# Mutating an antibody against a Chloroflexia helix-turn-helix protein

The target is an HTH cro/C1-type domain-containing protein from Chloroflexia, or possibly one domain of it.

Target sequence: MTYLRIKELAEEQGLNITTFARKAELSYTTAHNLWHDRTDQLNRRTLDRAATALGVTVSDLFGGKPGVPQESDQGSDEGYTKRSGV

Starting antibody Fv: VH: QVQLQESGPGLVAPSQSLSITCTVSGFSLTDNTVNWVRQPPGKGLEWLGMITSSGTTHYNSALKSRLSISKDNSKSQVFLKMNSLHTDDTARYYCARNDDDGIFYWGQGTTLTVSS VL: DIVLTQSPASLSASVGETVTITCRASGNIEGLLAWYQQKQGKSPQLLVYSASNLLDGVPSRFSGSGSGTQYSLKINSLQPEDFGSYYCQHNFKAPYTFGGGTKLEIK

This is the structural model for those sequences.
């Protein structure tokens, strides 16, 4: 099962979603979805930005075992905004 | 409802160690960071450290050598330990959850007095 | 560690006056600054987050502003219940340090 390690890696550096988003030059909504592992659709540029912001390779952003089926897709949280700030 | 409740010994002698427990409800420690903050009588707020959802700790640089933060996710408890207490460590101690934007939700705090 | 320098350390003002409290960061915190109010004997309570976002339920006479290293909290038309202490805090990068505080006393 493949999963994103973005929350773990960012928290090790003392980042929150907002500071991760800014460092990666991502929208808050994109960063929030990465942080909570809530999207199955990831473009290469988004992954490159996240990896660069965290000082790792793109492969380091992922965890999981080969051949393990992933949970079914969840719809992306399109239009999600941070609480009261947006 | 999000709640944090601190509990500690109240009074401790100098040179001894402190152990304060933060019991939380209304949120999971596997998804949330908890911070420790203290306030000496009549003085300002001082951030002590935090433990992240994954268990990573960060500490106030000035106090790092004396602090240890740990947690038990299944018991919904976060622990603050501080060694080599001085009378200057007399303060109200708070635990606080930060949300996605890094904003603190505070417990009521517990008072520690360090006195012989 | 980022140091927050808060000024003034204390301030006396009359009901109806407008006051401004400032918070200067030793490094760029990119607007990630919160303001807390603390009444005597109580836990701190959030007023403003991310420099300028007023928490729901906080009176509109409070406003925050700033960017980079310079931030301020403005209180228009002071009310008796505004008496207390005010603290800035950044959430840019751990350690999440606090300013030294401002005691606001009503004449």
């Amino acid at each position: 099962m493949t999963y994103l390690r973005i929350k773990e890696l960012a928290e090790e550096q003392g980042l929150n979603i907002t500071t991760f988003a800014r460092k990666a030059e991502l929208s808050y909504t994109t960063a929030h979805n990465l942080w909570h592992d809530r999207t199955d659709q990831l473009n290469r540029r988004t992954l490159d930005r996240a990896a660069t912001a965290l000082g790792v390779t793109v492969s380091d952003l992922f965890g999981g075992k080969p051949g393990v089926p992933q949970e079914s897709d969840q719809g992306s949280d399109e239009g999600y905004t941070k609480r009261s700030g947006v | 409802q999000v709640q944090l409740q601190e509990s500690g010994p109240g009074l401790v002698a100098p040179s001894q160690s402190l152990s304060i427990t933060c019991t939380v409800s209304g949120f999971s420690l596997t998804d949330n960071t908890v911070n420790w903050v203290r306030q000496p009588p009549g003085k300002g707020l001082e951030w002590l450290g935090m433990i992240t959802s994954s268990g990573t700790t960060h500490y106030n640089s000035a106090l790092k050598s004396r602090l240890s933060i740990s947690k038990d996710n299944s018991k919904s408890q976060v622990f603050l330990k501080m060694n080599s207490l001085h009378t200057d460590d007399t303060a109200r101690y708070y635990c606080a959850r930060n949300d996605d934007d890094g904003i603190f939700y505070w417990g009521q705090g517990t008072t520690l007095t360090v006195s012989s | 560690d980022i140091v927050l320098t808060q000024s003034p350390a204390s301030l006396s003002a009359s009901v109806g006056e407008t006051v401004t409290i400032t918070c200067r960061a030793s490094g760029n915190i990119e607007g990630l600054l919160a303001w807390y109010q603390q009444k005597q004997g109580k836990s701190p309570q959030l007023l403003v987050y991310s420099a300028s976002n007023l928490l729901d339920g906080v009176p509109s006479r409070f406003s925050g502003s700033g960017s980079g290293t310079q931030y301020s909290l403005k209180i228009n038309s002071l009310q008796p219940e505004d008496f207390g202490s005010y603290y800035c805090q950044h959430n840019f990068k751990a350690p999440y340090t606090f300013g030294g505080g401002t005691k606001l006393e009503i004449k």

Every structure and binding effect here is predicted by computer, not measured. Numbering runs sequentially along each chain; H: and L: mark the antibody's heavy and light chains, and unprefixed residues are the target's.

The Fv straddles the Gly14–Asn16 loop and its flanking helices. CDR-H1 and CDR-H2 meet Lys7, Glu11 and Glu12, CDR-L3 follows the loop, and CDR-H3 and CDR-L1 cover Ile17, Thr18 and Arg22. Each variant is built on, and compared with, the baseline: the best design so far.

## H:p.Thr33Ile and L:p.Lys93Ile

H:Thr33 in CDR-H1 grazes Glu11, while L:Lys93 in CDR-L3 brushes Gln13 and Gly14. The predicted effect is better binding, making this the baseline.

H:Ile33 packs against Glu11, probably suiting its hydrocarbon stem, and L:Ile93 adds a light touch on Leu15. Either could explain the gain.

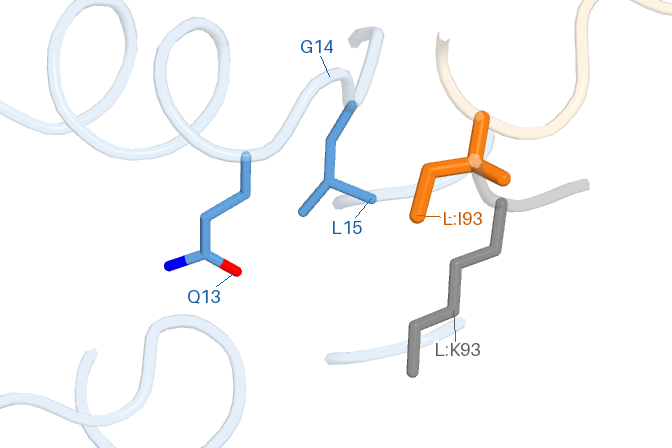
L:p.Lys93Ile beside Gln13, Gly14 and Leu15, with the old side chain gray, the new one orange and target residues blue. These views use one predicted model apiece and draw its polar contacts as dashes; the discussion ignores those that don't recur across predictions.

## H:p.Asp31Glu and H:p.Asp99Glu

The backbone of H:Asp31 in CDR-H1 hydrogen-bonds to Lys7, and H:Asp99 in CDR-H3 forms a salt bridge with Arg83. Predicted call: little change, so the baseline stays.

The pose shifts. H:Glu31 keeps the backbone bond, but H:Glu99 loses Arg83 and H:Asp101 stops bonding to Tyr28. The Arg83 bridge seems dispensable.

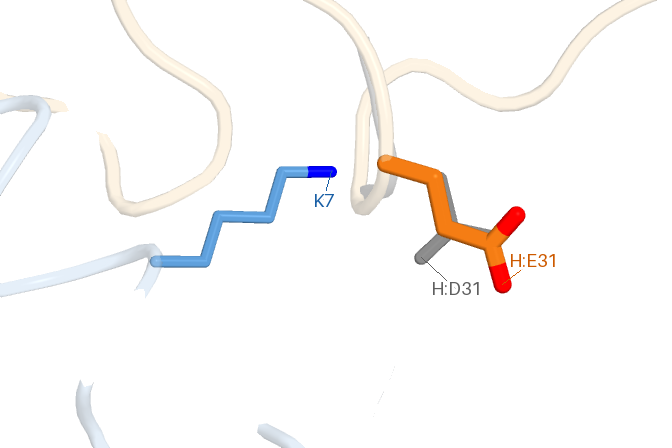
H:p.Asp31Glu near Lys7, with the old binder laid onto the new pose.

## L:p.Glu30Leu and L:p.Tyr49Arg

L:Glu30 in CDR-L1 holds Arg22 by backbone hydrogen bond and salt bridge; framework residue L:Tyr49 skims Lys82 and Arg83. This binder is a comparable hit in the model, and is set aside.

L:Leu30 keeps only the backbone bond, and L:Arg49 makes no lasting contact. A new bond from L:Phe92's backbone to Thr19 may compensate.

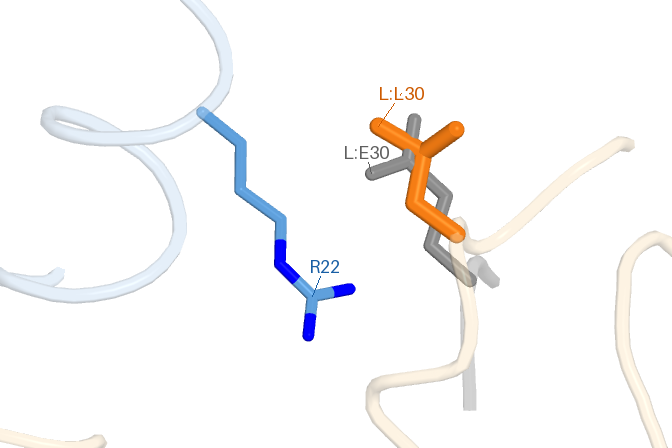
L:p.Glu30Leu beside Arg22.

## H:p.Ser53Gly and L:p.Asp56Gly

H:Ser53 in CDR-H2 hydrogen-bonds to Glu11 through backbone and hydroxyl. L:Asp56 in CDR-L2 rests on Ser84 and bonds to Gly85, backbone to backbone. Predicted binding trails the baseline's.

H:Gly53 only grazes Glu11, L:Gly56 lets go, and the H:Asp101–Tyr28 bond disappears. Losing a hydroxyl that suits a carboxylate plausibly hurts, as might glycine's flexibility at either site.

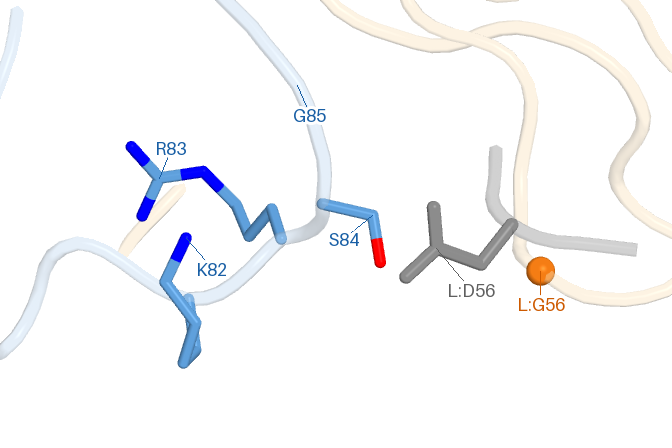
L:p.Asp56Gly near Lys82, Arg83, Ser84 and Gly85.

## L:p.Leu32Trp and L:p.Phe92Thr

L:Leu32 in CDR-L1 packs against Thr18, and L:Phe92 in CDR-L3 against Thr19. Changing both sharply reduces predicted binding.

The model finds no reliable placement, so new contacts are unknown. Tryptophan may crowd the helix, or threonine may poorly replace the ring.

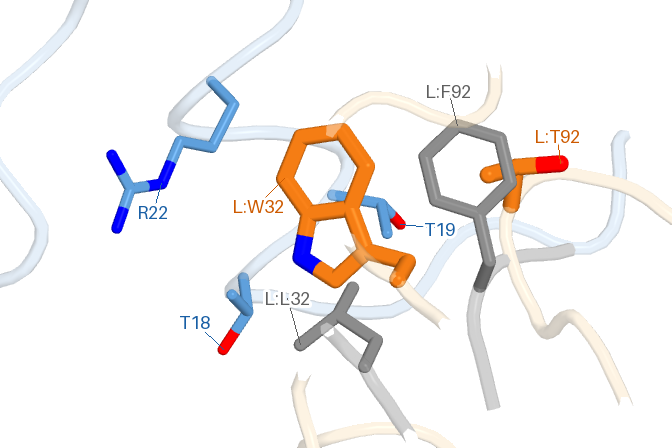
L:p.Leu32Trp and L:p.Phe92Thr with Thr18, Thr19 and Arg22.

## H:p.Ser54Thr and L:p.Ile93Lys

H:Ser54 in CDR-H2 lightly touches Glu8 and Glu12, and L:Ile93 skims Gln13 through Leu15. The prediction is weaker binding.

H:Thr54 grazes Glu11, and L:Lys93 keeps the same neighbors. L:Leu32 gains Thr19, while L:Glu30 loses its salt bridge. These small changes leave the cause unclear.

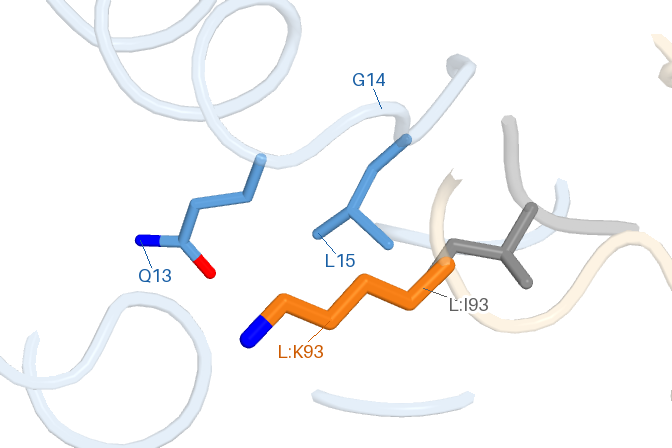
L:p.Ile93Lys beside Gln13, Gly14 and Leu15.

## H:p.Thr56Ser and L:p.Asn91Tyr

H:Thr56 in CDR-H2 leans on Glu12, and the backbone of L:Asn91 in CDR-L3 hydrogen-bonds to Asn16. This binder is a stronger predicted hit and becomes the baseline.

H:Ser56 touches Glu12 more lightly, and L:Tyr91 keeps the backbone bond. The contacts don't explain the improvement.

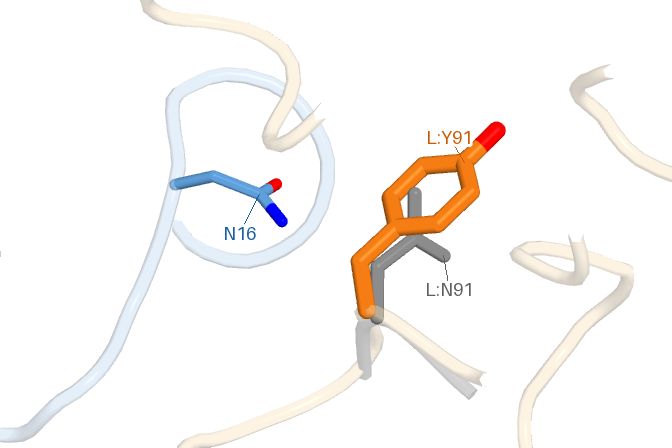
L:p.Asn91Tyr next to Asn16.

## H:p.Ser53Thr and H:p.Ser54Arg

H:Ser53 hydrogen-bonds to Glu11, and H:Ser54 now packs against Glu8. Modelled binding falls far below the baseline's.

H:Arg54 gains a salt bridge with Glu8, and H:Ser56 bonds to Glu12. However, H:Thr53 loses the backbone bond to Glu11, and H:Asp100 releases His36. Extra bulk in this turn may cost more than the charge pairing returns.

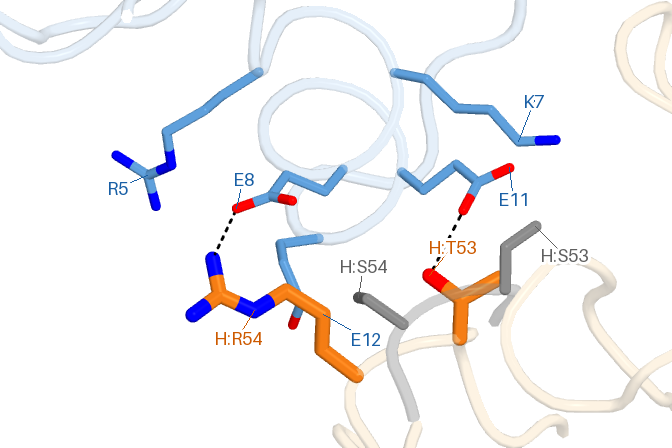
H:p.Ser53Thr and H:p.Ser54Arg among Arg5, Lys7, Glu8, Glu11 and Glu12.

## H:p.Asp100Glu and L:p.Ile93Lys

H:Asp100 in CDR-H3 forms a salt bridge with Lys7, hydrogen-bonds to His36, and holds Ile17 through packing and a backbone bond. L:Ile93 rests on Gly14. The pair greatly reduces predicted binding.

In a shifted pose, H:Glu100 keeps Ile17 and His36 and reaches His32, but loses Lys7. L:Lys93 only brushes Gly14, and the L:Glu30 salt bridge and L:Phe92 packing disappear. The longer acid may displace the binder, though lysine could share the blame.

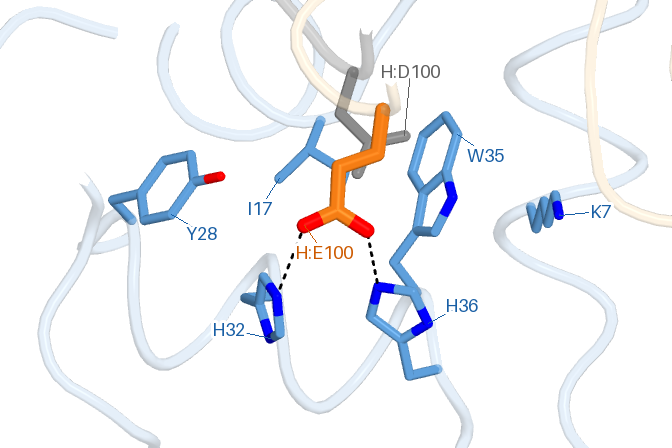
H:p.Asp100Glu amid Lys7, Ile17, Tyr28, His32, Trp35 and His36.

## L:p.Glu30Phe and L:p.Leu32Val

L:Glu30 packs, hydrogen-bonds and pairs its charge with Arg22, while L:Leu32 sits on Thr18. Computed verdict: about even, so the baseline stands.

L:Phe30 scarcely meets Arg22, but L:Val32 packs against both it and Thr18. Heavy-chain contacts with Lys7 and Glu11 reshuffle. Again the Arg22 salt bridge looks replaceable.

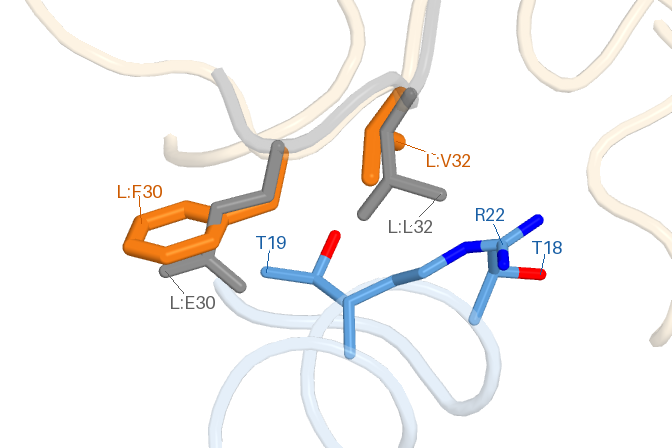
L:p.Leu32Val and L:p.Glu30Phe near Thr18, Thr19 and Arg22, with the old binder laid onto the new pose.

## H:p.Ser54Gly and L:p.Tyr96Asp

H:Ser54 rests against Glu8, and L:Tyr96 in CDR-L3 hydrogen-bonds to Gly14's backbone. This binder is a weaker predicted hit.

H:Gly54 merely grazes Glu11 and L:Asp96 loses contact, although L:Ala94 settles onto Gly14. Aspartate is probably too short to replace tyrosine; the lost Glu8 packing may also matter.

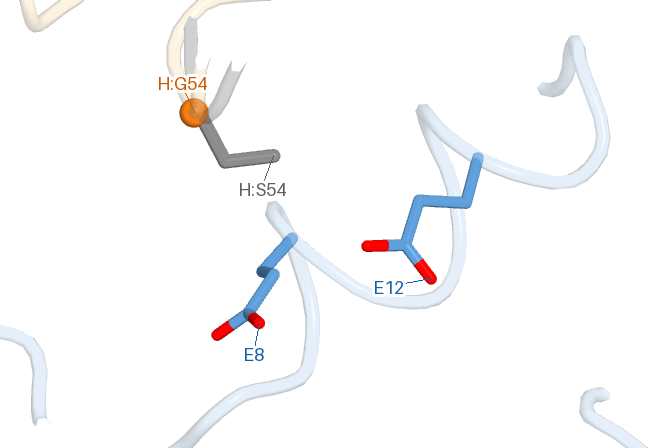
H:p.Ser54Gly near Glu8 and Glu12.

## H:p.Gly102Tyr and L:p.Pro95Ile

Neither H:Gly102 in CDR-H3 nor L:Pro95 in CDR-L3 consistently touches the target. Predicted binding far surpasses the baseline's, and both mutations carry forward.

The new residues make no lasting contact either, but the pose shifts. H:Asp101 leaves Tyr28, packs against Asn16, and hydrogen-bonds to the backbone of Ile17 and Thr18. Replacing glycine and proline may reshape the loops, seating this carboxylate at the start of a helix, where exposed amides welcome negative charge.

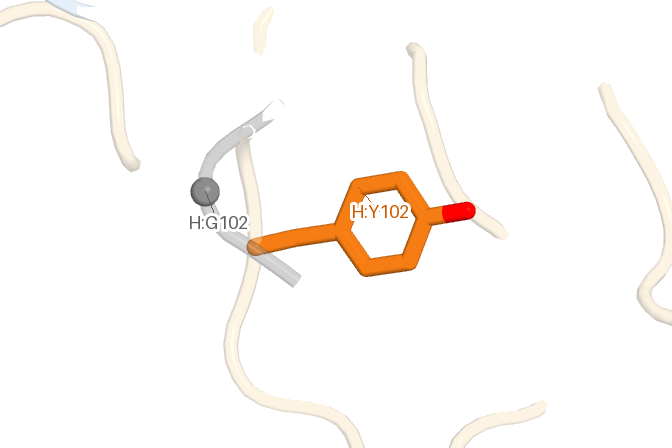
H:p.Gly102Tyr, with the old binder laid onto the new pose and no target residue close enough to draw.

## H:p.Asp101Glu and L:p.Ile93Lys

H:Asp101 engages Asn16, Ile17 and Thr18, while L:Ile93 packs against Gly14 and Leu15. The effect is a steep drop in predicted binding.

H:Glu101 keeps the hydrogen bonds, but the pose moves and L:Lys93 retains only a glancing contact with Gly14. The acid's extra length, the lost hydrophobic packing, or both may be responsible.

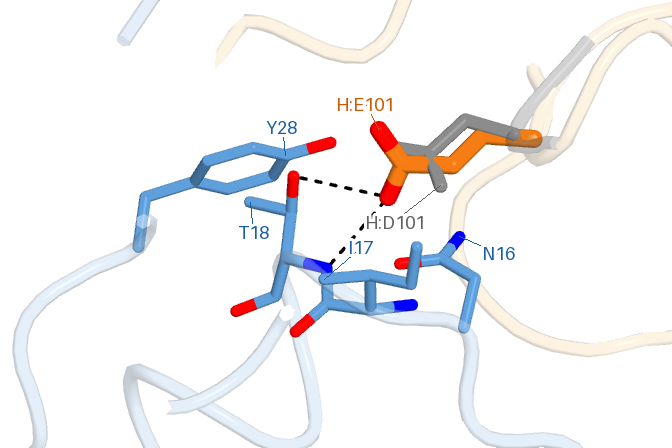
H:p.Asp101Glu with Asn16, Ile17, Thr18 and Tyr28, the old binder laid onto the new pose.

## H:p.Ser54Thr and H:p.Asp101Tyr

H:Ser54 lies against Glu8, and H:Asp101 hydrogen-bonds to Ile17 and Thr18. Predicted call: much weaker binding.

The pose shifts. H:Thr54 gains Lys7 packing and bonds to Glu11, but H:Tyr101 abandons its site for Tyr28. H:Asp31, H:Ile33 and L:Ala94 also lose contacts. A bulky neutral ring likely cannot cap the helix as aspartate does.

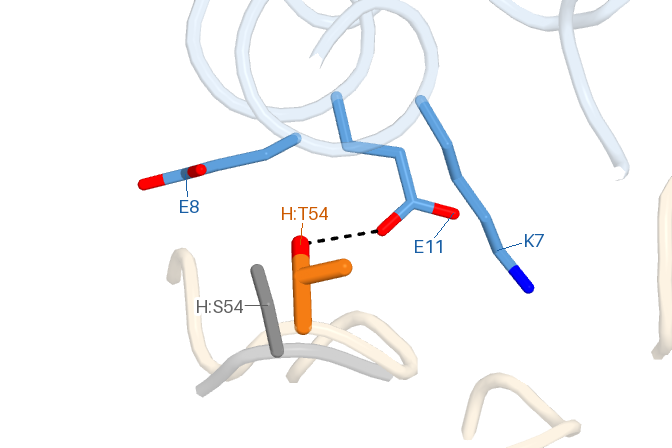
H:p.Ser54Thr near Lys7, Glu8 and Glu11, with the old binder laid onto the new pose.

## H:p.Ile33Arg and L:p.Leu32His

H:Ile33 packs against Glu11, and L:Leu32 against Thr18. This binder is a far weaker hit in the model.

No trustworthy pose emerges. Both positions trade compact hydrophobic side chains for polar ones that may not fit, even with an acid near the arginine.

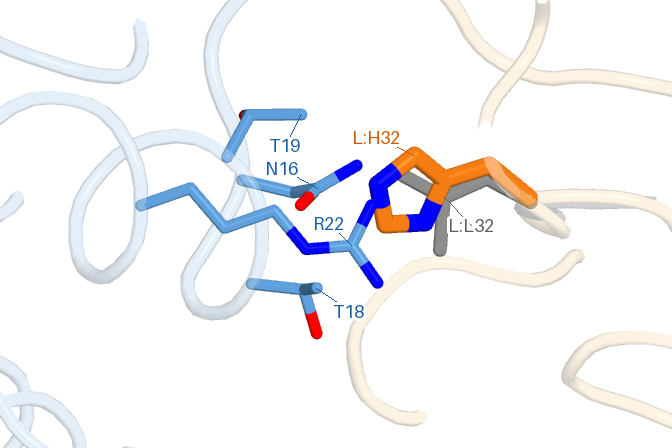
L:p.Leu32His near Asn16, Thr18, Thr19 and Arg22, with the variant laid onto the earlier design's pose.

## The best design

The best design carries H:p.Thr33Ile, H:p.Thr56Ser, H:p.Gly102Tyr, L:p.Asn91Tyr, L:p.Lys93Ile and L:p.Pro95Ile. Its interface is confidently modelled, and its predicted binding is far better than the starting design's.

Final sequence: VH: QVQLQESGPGLVAPSQSLSITCTVSGFSLTDNIVNWVRQPPGKGLEWLGMITSSGSTHYNSALKSRLSISKDNSKSQVFLKMNSLHTDDTARYYCARNDDDYIFYWGQGTTLTVSS VL: DIVLTQSPASLSASVGETVTITCRASGNIEGLLAWYQQKQGKSPQLLVYSASNLLDGVPSRFSGSGSGTQYSLKINSLQPEDFGSYYCQHYFIAIYTFGGGTKLEIK

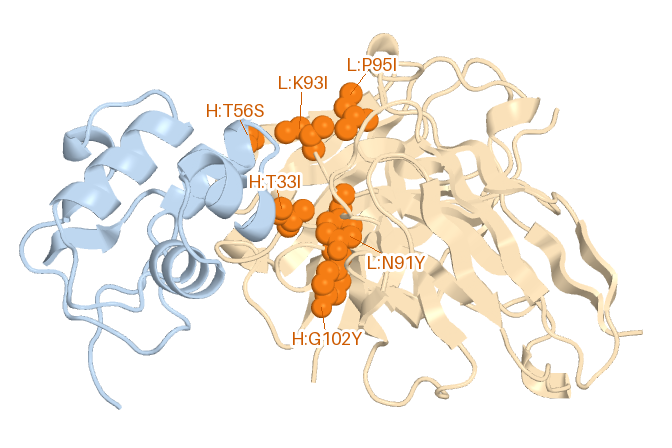
The final complex, with the target pale blue, the binder pale orange and side chains that differ from the start as orange spheres.

## What this target wants

Mutations came in pairs, so single-position preferences are inferences. The predictions favor short acids in CDR-H3: H:Asp101 at the Ile17–Thr18 backbone, and H:Asp100 by Ile17, His32 and His36. They also favor H:Tyr102 with L:Ile95, apparently for positioning the loops.

Facing Glu8, Glu11 and Glu12, they favor small hydroxyl-bearing serines at H:53, H:54 and H:56, alongside hydrophobic H:Ile33. From Gly14 to Thr19, they favor nonpolar packing by L:Ile93, L:Phe92 and a modest aliphatic residue at L:32, with tyrosines kept at L:91 and L:96. Salt bridges to Arg22 and Arg83 appear optional.

The predictions argue against lengthening H:Asp100 or H:Asp101, putting lysine at L:93 or a ring at L:32, swapping contacting residues for glycine, and adding arginine just because the target's first helix is acidic.